The target is the mercuric resistance operon regulatory protein from Burkholderiales, possibly a single domain of it: MTEKMTISRLASAADVNVETVRFYQRTGLIDEPARPYSGYRTYGGDDVRRIRFIKRAQRLGFTLDEIASLLKLEGSQTCAATRDLAARKLAMVEAKLKDLLAIKTALAMMVSHCDSEHPSVGCPIIQALLDD

The starting binder is an 80-residue minibinder: GPETPEEAKEREIKKKELMVKLKKAIEKYKDSNPEGAKELKQLVKNLKNANTSQMAKDIIEDYQDEMGMIKDLEREAAAQ

Structure prediction before any mutation:
Amino acid sequence: MTEKMTISRLASAADVNVETVRFYQRTGLIDEPARPYSGYRTYGGDDVRRIRFIKRAQRLGFTLDEIASLLKLEGSQTCAATRDLAARKLAMVEAKLKDLLAIKTALAMMVSHCDSEHPSVGCPIIQALLDD
Amino acid sequence: GPETPEEAKEREIKKKELMVKLKKAIEKYKDSNPEGAKELKQLVKNLKNANTSQMAKDIIEDYQDEMGMIKDLEREAAAQ
Repeated sequence: MTEKMTISRLASAADVNVETVRFYQRTGLIDEPARPYSGYRTYGGDDVRRIRFIKRAQRLGFTLDEIASLLKLEGSQTCAATRDLAARKLAMVEAKLKDLLAIKTALAMMVSHCDSEHPSVGCPIIQALLDD
Repeated sequence: GPETPEEAKEREIKKKELMVKLKKAIEKYKDSNPEGAKELKQLVKNLKNANTSQMAKDIIEDYQDEMGMIKDLEREAAAQ
């Protein structure tokens, strides 16, 4: 409950540099707390989890705009608006999943071929993927 | 707009001044607050990479925030 961090410690905990945290703040992906009259800005465990979510989504191929849209689901206050936004985001997630499953299938075939191939034979799946 | 040569000179002066403060704080706290010293060492790295006046200003603020936390932790330890 009492995990209190500076921006520097937040960046360290999320394994990013401070400039990345500031970039996420400028783009609205995470909050920038108000500077208190005395003291300093503090962050908590929820900020670490949010940065880790953003990093994971970026690795999965989501754009920052798509990630911002996913994060806005928490802010929707009406059932109808929430449903419509969620349906659009579900379709986006389903499209990404389809692409990832295709990539998974190609990689699984490559691993299977490399496991069963003679060591001196090149991997034919990689050759096919590298050819135009 | 883009940083002027005068702003770049002022930035480097501020970076040198902050570097002295960082090194003194790291030495002061390396044994009593190793976690704080670790974060101050990260700020040294960040400062070396600061190539705009805004980045240098941000890192000065980061230093002040980290020192505030180190001092809060000292007060909490003394109150026990």

All structures here are computed, and every verdict on binding is a prediction from a modelled interface, not a measurement.

The site is rich in positive charge, with target R9 and R22 on helices and K4, R35 and R41 in loops. Binder helix 3 meets it with a row of acids: D58 and D62 form salt bridges with target R22, D65 with R35, E66 with R9, and D72 with K4. Among them, binder M69 nestles against target K4, M5, T6, R9 and Y40. From helix 2, binder E39 reaches target S8, R9 and S12. This design is the first lead.

## Mutant 1: E61->D + D65->N

Both mutations are on helix 3, where E61 grazes target R35 and R41, and D65 pairs with R35 and rests on Y40. Predicted binding is far weaker, and no reliable pose emerges. Neutralizing D65 plausibly costs its salt bridge, although the shorter acid at 61 may share the blame.

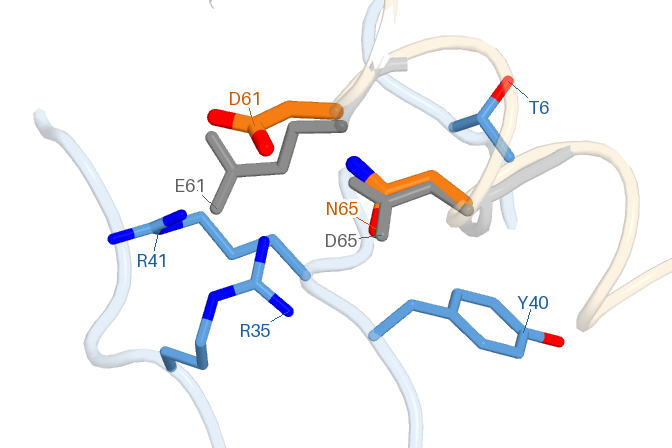
D65->N and E61->D are laid onto the earlier pose near target R35, Y40 and R41, with old side chains gray, new ones orange and target residues blue. The close-ups each come from a single predicted structure, whose polar contacts are dashed; the text follows the consensus of the predictions, so the two can differ.

## Mutant 2: E39->Q + E66->A + M69->L

Binder E39 hydrogen-bonds to target S8 and S12, E66 engages T6 and R9, and M69 fills the patch beside Y40. The modelled interface deteriorates sharply, leaving the binder's placement uncertain. Removing negative charge around R9 is a likely cause, but branched leucine might also fit worse than flexible methionine.

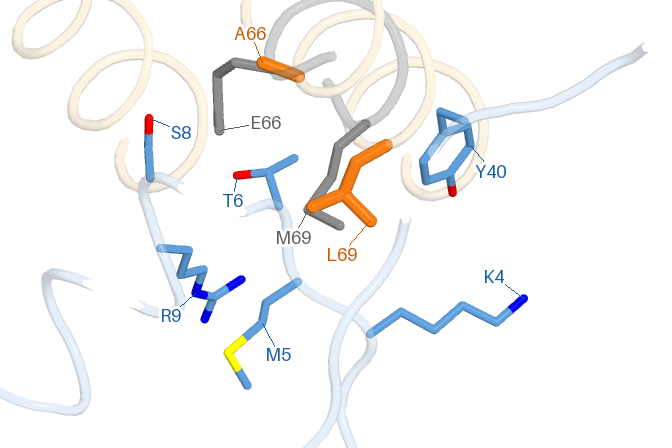
M69->L and E66->A are shown with target K4, M5, T6, R9 and Y40.

## Mutant 3: D65->M + M69->Y

Binder D65 and M69 both lie against target Y40, and D65 also pairs with R35. Predicted affinity is much lower, with no dependable bound structure. Methionine cannot replace a salt bridge, and a rigid aromatic ring may crowd the space at 69; either could be responsible.

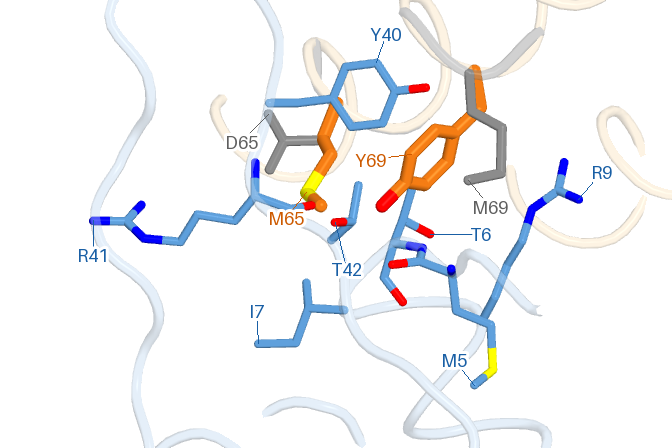
M69->Y and D65->M are overlaid on the earlier pose beside target T6, R9, Y40 and R41.

## Mutant 4: E61->A + E66->D

Binder E61 only skims target R35 and R41, whereas E66 hydrogen-bonds to T6 and forms a salt bridge with R9. The result is far weaker predicted binding and an unresolved pose. Aspartate keeps the charge but is one methylene shorter, so reach may matter at 66, though the effect of alanine at 61 is not separated.

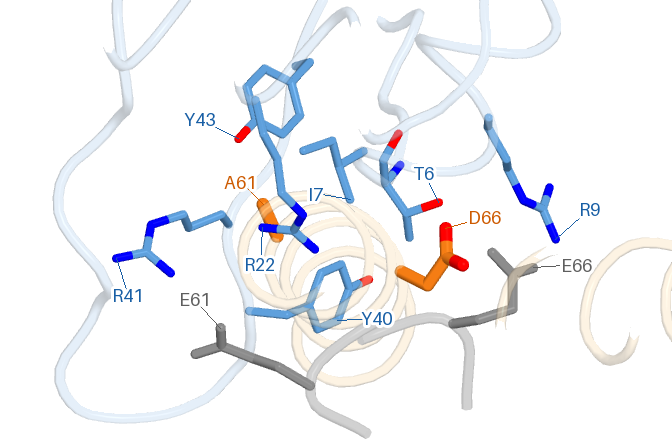
E66->D and E61->A are placed on the earlier pose near target T6, R9, R22 and R41.

## Mutant 5: Q54->R

Q54, on helix 3, has no persistent contact with the target. Predicted affinity is essentially unchanged, and the starting design remains the current lead. The new arginine sits near target R26, a like charge that presumably offers it nothing.

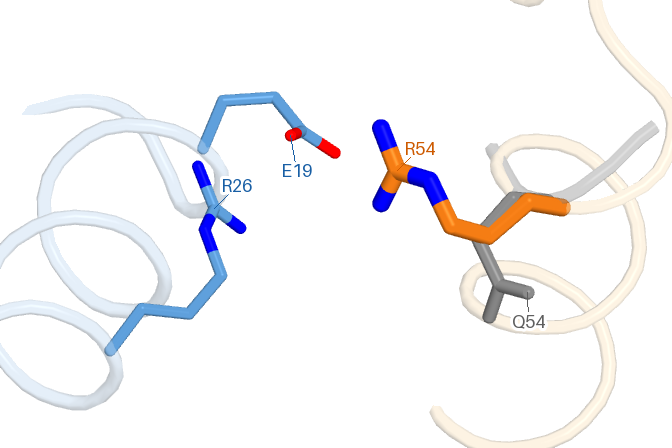
Q54->R is shown with target E19 and R26.

## Mutant 6: L43->I + N46->R

On helix 2, L43 brushes target S8 and N46 brushes V18. The modelled interface improves, and this mutant becomes the current lead.

I43 remains marginal, but R46 lies against target V18 and forms a salt bridge with E19, an acid in an otherwise basic site. Elsewhere, binder E39 settles against target S8, D62 against I7, and Q64 hydrogen-bonds to R35, while D58 loses its salt bridge to R22. The long, positive arginine seems the likelier contributor, but neither mutation is tested alone.

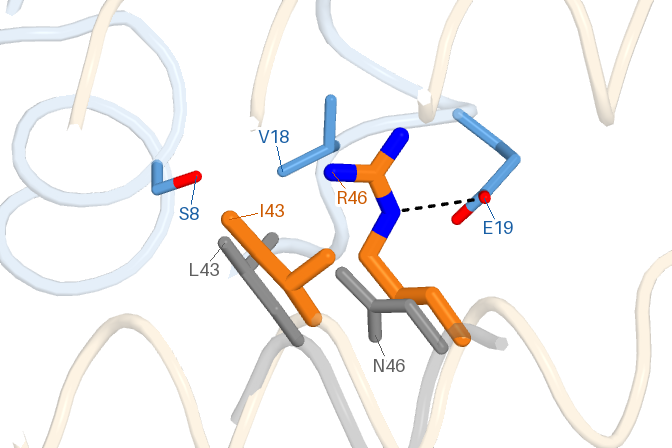
N46->R and L43->I appear beside target S8, V18 and E19.

## Mutant 7: E35->L + R46->K + D58->T

Binder E35, on helix 2, lightly touches target R9; R46 engages V18 and E19; and D58 leans on R22. Predicted binding is much weaker than for the current lead, and the pose cannot be trusted. Losing acids near target arginines may be the cost, or lysine may not reproduce the contacts of R46.

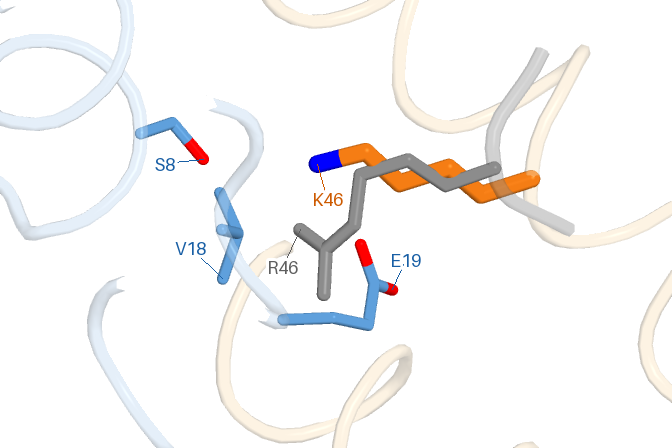
R46->K is shown with target S8, V18 and E19.

## Mutant 8: E35->K

This reverses the charge of binder E35, at the fringe of target R9. Predicted affinity holds about level, and the mutation is not kept. K35 lies along R9, so added packing may offset the repulsion. An acid at 35 appears dispensable.

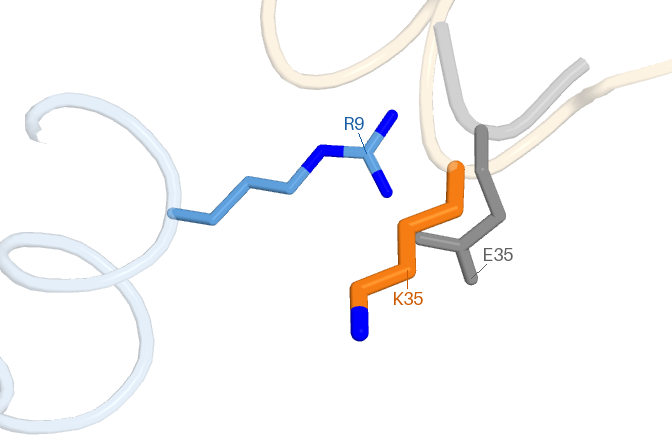
E35->K appears next to target R9.

## Mutant 9: E61->V + D72->T

Binder E61 is at the edge of target R35 and R41, while D72, farther along helix 3, rests on Y40 and hydrogen-bonds to it. The modelled interface deteriorates.

V61 only grazes target R22 and R41, and T72 scarcely reaches Y40. Binder M69 loses its packing with target K4 and M5, although D65 gains packing and a backbone hydrogen bond with R41. A looser hold around 69 and 72 is a plausible explanation, without excluding a cost at 61.

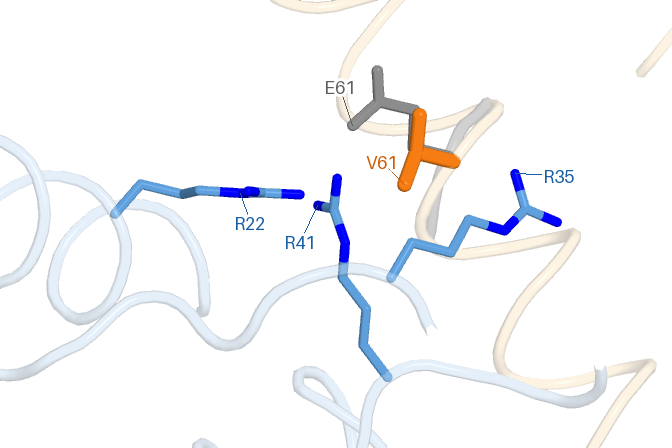
E61->V is shown among target R22, R35 and R41.

## Mutant 10: L73->E

L73, on helix 3, makes no lasting contact with the target. Predicted affinity is higher, making this the current lead. E73 forms a salt bridge with target R9, while binder Q64 gives up its hydrogen bond to R35. The gain belongs to this single mutation, but it could reflect the new charge pair, the removal of leucine, or both.

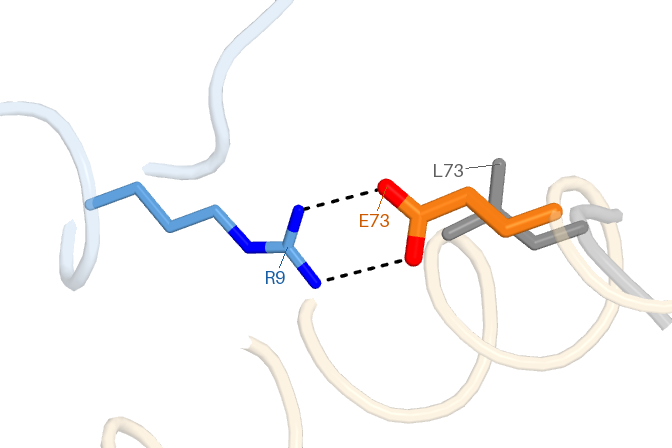
L73->E is drawn with target R9.

## Mutant 11: E3->D

E3 lies in a loop near the binder's N-terminus and has no steady partner on the target. Predicted binding is about the same, so E3 stays. D3 also makes no regular contact, as expected for a conservative change away from the site.

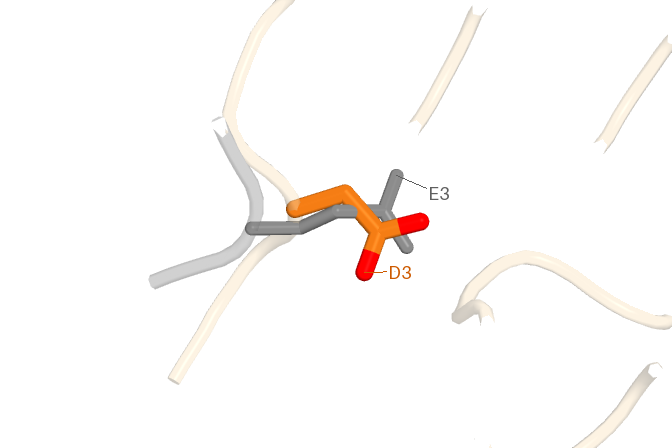
E3->D is shown with no target residue close enough to draw.

## Mutant 12: E61->F + E66->S

In the current lead, E61 forms a salt bridge with target R41, and E66 holds T6 and R9. Predicted affinity falls far lower, with no credible pose. Both positions lose their charge; serine is probably too short to span T6 and R9, and phenylalanine may add awkward bulk.

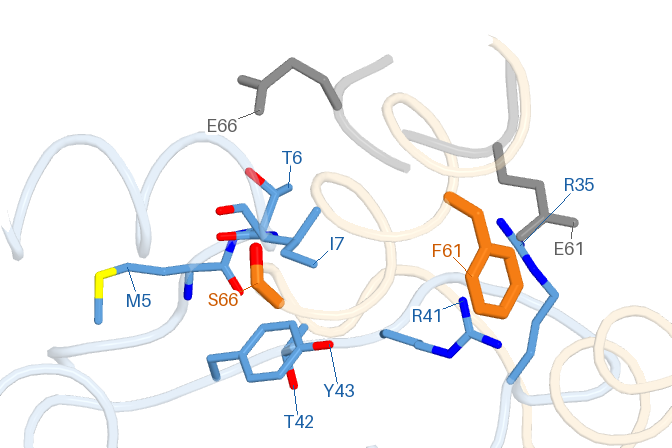
E66->S and E61->F are superimposed on the earlier pose near target T6, I7, R35 and R41.

## Mutant 13: E39->K + E66->F + E73->D

These binder glutamates all contact target R9, with E39 also hydrogen-bonding to S12 and E66 to T6. The modelled interface deteriorates severely, and no clear binding mode remains. A positive lysine, a bulky ring and a shorter acid probably make poor surroundings for R9, though their individual costs are unknown.

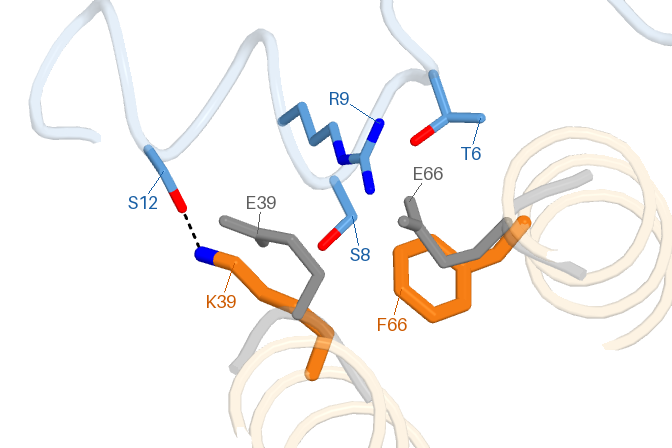
E39->K and E66->F appear with target T6, S8, R9 and S12.

## Mutant 14: I70->D

I70, on helix 3, makes only glancing contact with target R9. Predicted binding is far weaker, and the binder finds no convincing placement. So slight a contact does not explain the loss. Isoleucine may support the binder's own helical packing, which a charged residue with low helix propensity could disturb.

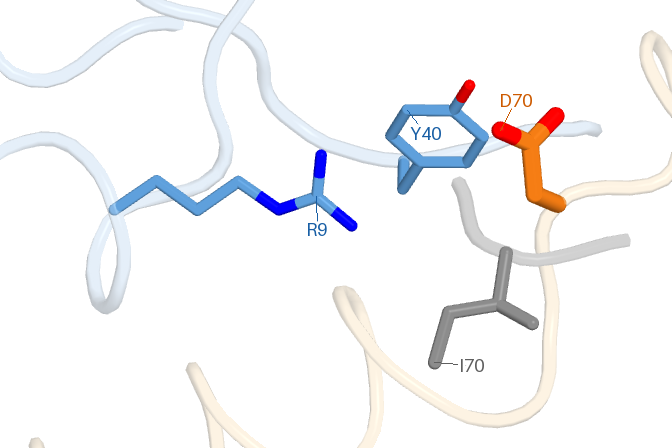
I70->D is laid onto the earlier pose near target R9 and Y40.

## Mutant 15: E39->I + R46->N + I59->Y

Binder E39 lies against target S8 and R9 and hydrogen-bonds to S12. R46, here reverting to asparagine, engages V18 and E19 but sits near the like charge of R22. I59, on helix 3, has no stable target contact. Predicted binding is stronger, and all three mutations pass into the current lead.

I39 keeps the packing without the hydrogen bond, and N46 just grazes V18. Y59 now rests against target E19 and hydrogen-bonds to it. Binder D58 comes near that same acid, and D62 loses contact with I7. Tyrosine may take over E19 without placing a positive charge beside R22, but no mutation can be credited alone.

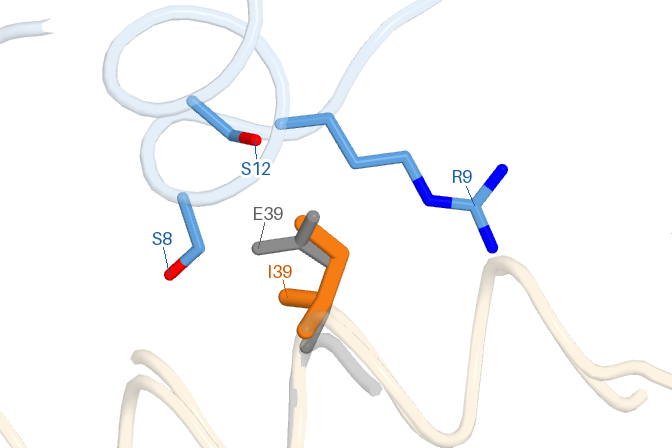
E39->I is shown with target S8, R9 and S12.

## Mutant 16: E66->A + E73->H

Binder E66 and E73 each pair with target R9, and E66 also hydrogen-bonds to T6. Much lower predicted affinity follows, without a reliable pose. Alanine and a mostly neutral histidine probably leave R9 without its acidic partners, and alanine's side chain cannot bond to T6.

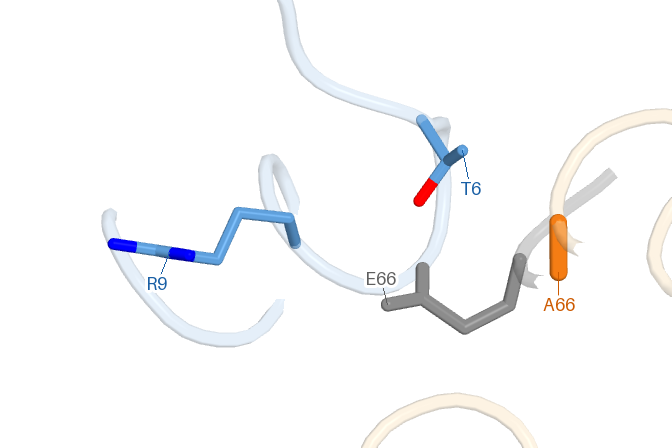
E66->A appears beside target T6 and R9.

## Mutant 17: E73->W

Here binder E73, a salt-bridge partner of target R9, changes alone. Predicted affinity is about unchanged, and the current lead keeps E73. W73 has no consistent target contact, and the salt bridge from binder E61 to target R41 also disappears. The contacts do not explain why these losses are tolerated. Charge at 73 seems optional in this background, which points to E66->A as the likelier problem in mutant 16.

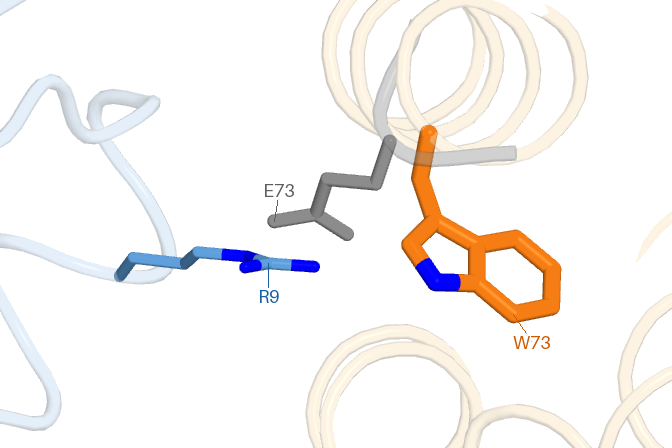
E73->W is drawn with target R9.

## The resulting design

The best design overall is mutant 15: GPETPEEAKEREIKKKELMVKLKKAIEKYKDSNPEGAKILKQIVKNLKNANTSQMAKDYIEDYQDEMGMIKDEEREAAAQ

It carries E39->I + L43->I + I59->Y + L73->E relative to the start. Its predicted binding is far stronger, and its interface is modelled with confidence.

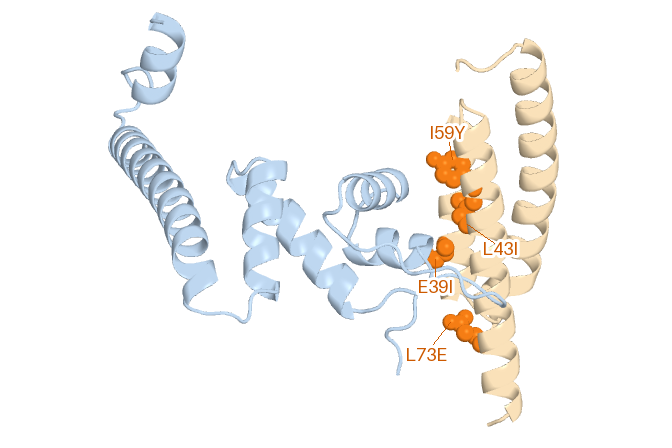
The whole complex is shown with the target pale blue, the binder pale orange and the side chains that differ from the start as orange spheres.

The predictions favor an acidic helix laid along the target's arginines: binder D58 and D62 at target R22, E61 at R35 and R41, D65 at R35, and E66 at R9 and T6. A full-length glutamate at 66 has the most support, followed by aspartate at 65. Every mutant replacing either has far weaker predicted binding, though each also carries other mutations. Glutamate at 73 is favored over leucine, but tryptophan does about as well in the later design.

Around target Y40, the models favor keeping flexible, hydrophobic M69 and hydrogen-bonding D72, again on evidence from combined mutations. The best combination also has isoleucine at 39 against target S8 and R9, and tyrosine at 59 as a neutral hydrogen-bond donor to E19. The changes tried at binder positions 3, 35 and 54 make little difference.

The predictions argue against stripping or shortening several interface acids at once. They also argue against adding acid merely because an arginine is near: binder position 70 is best left as isoleucine.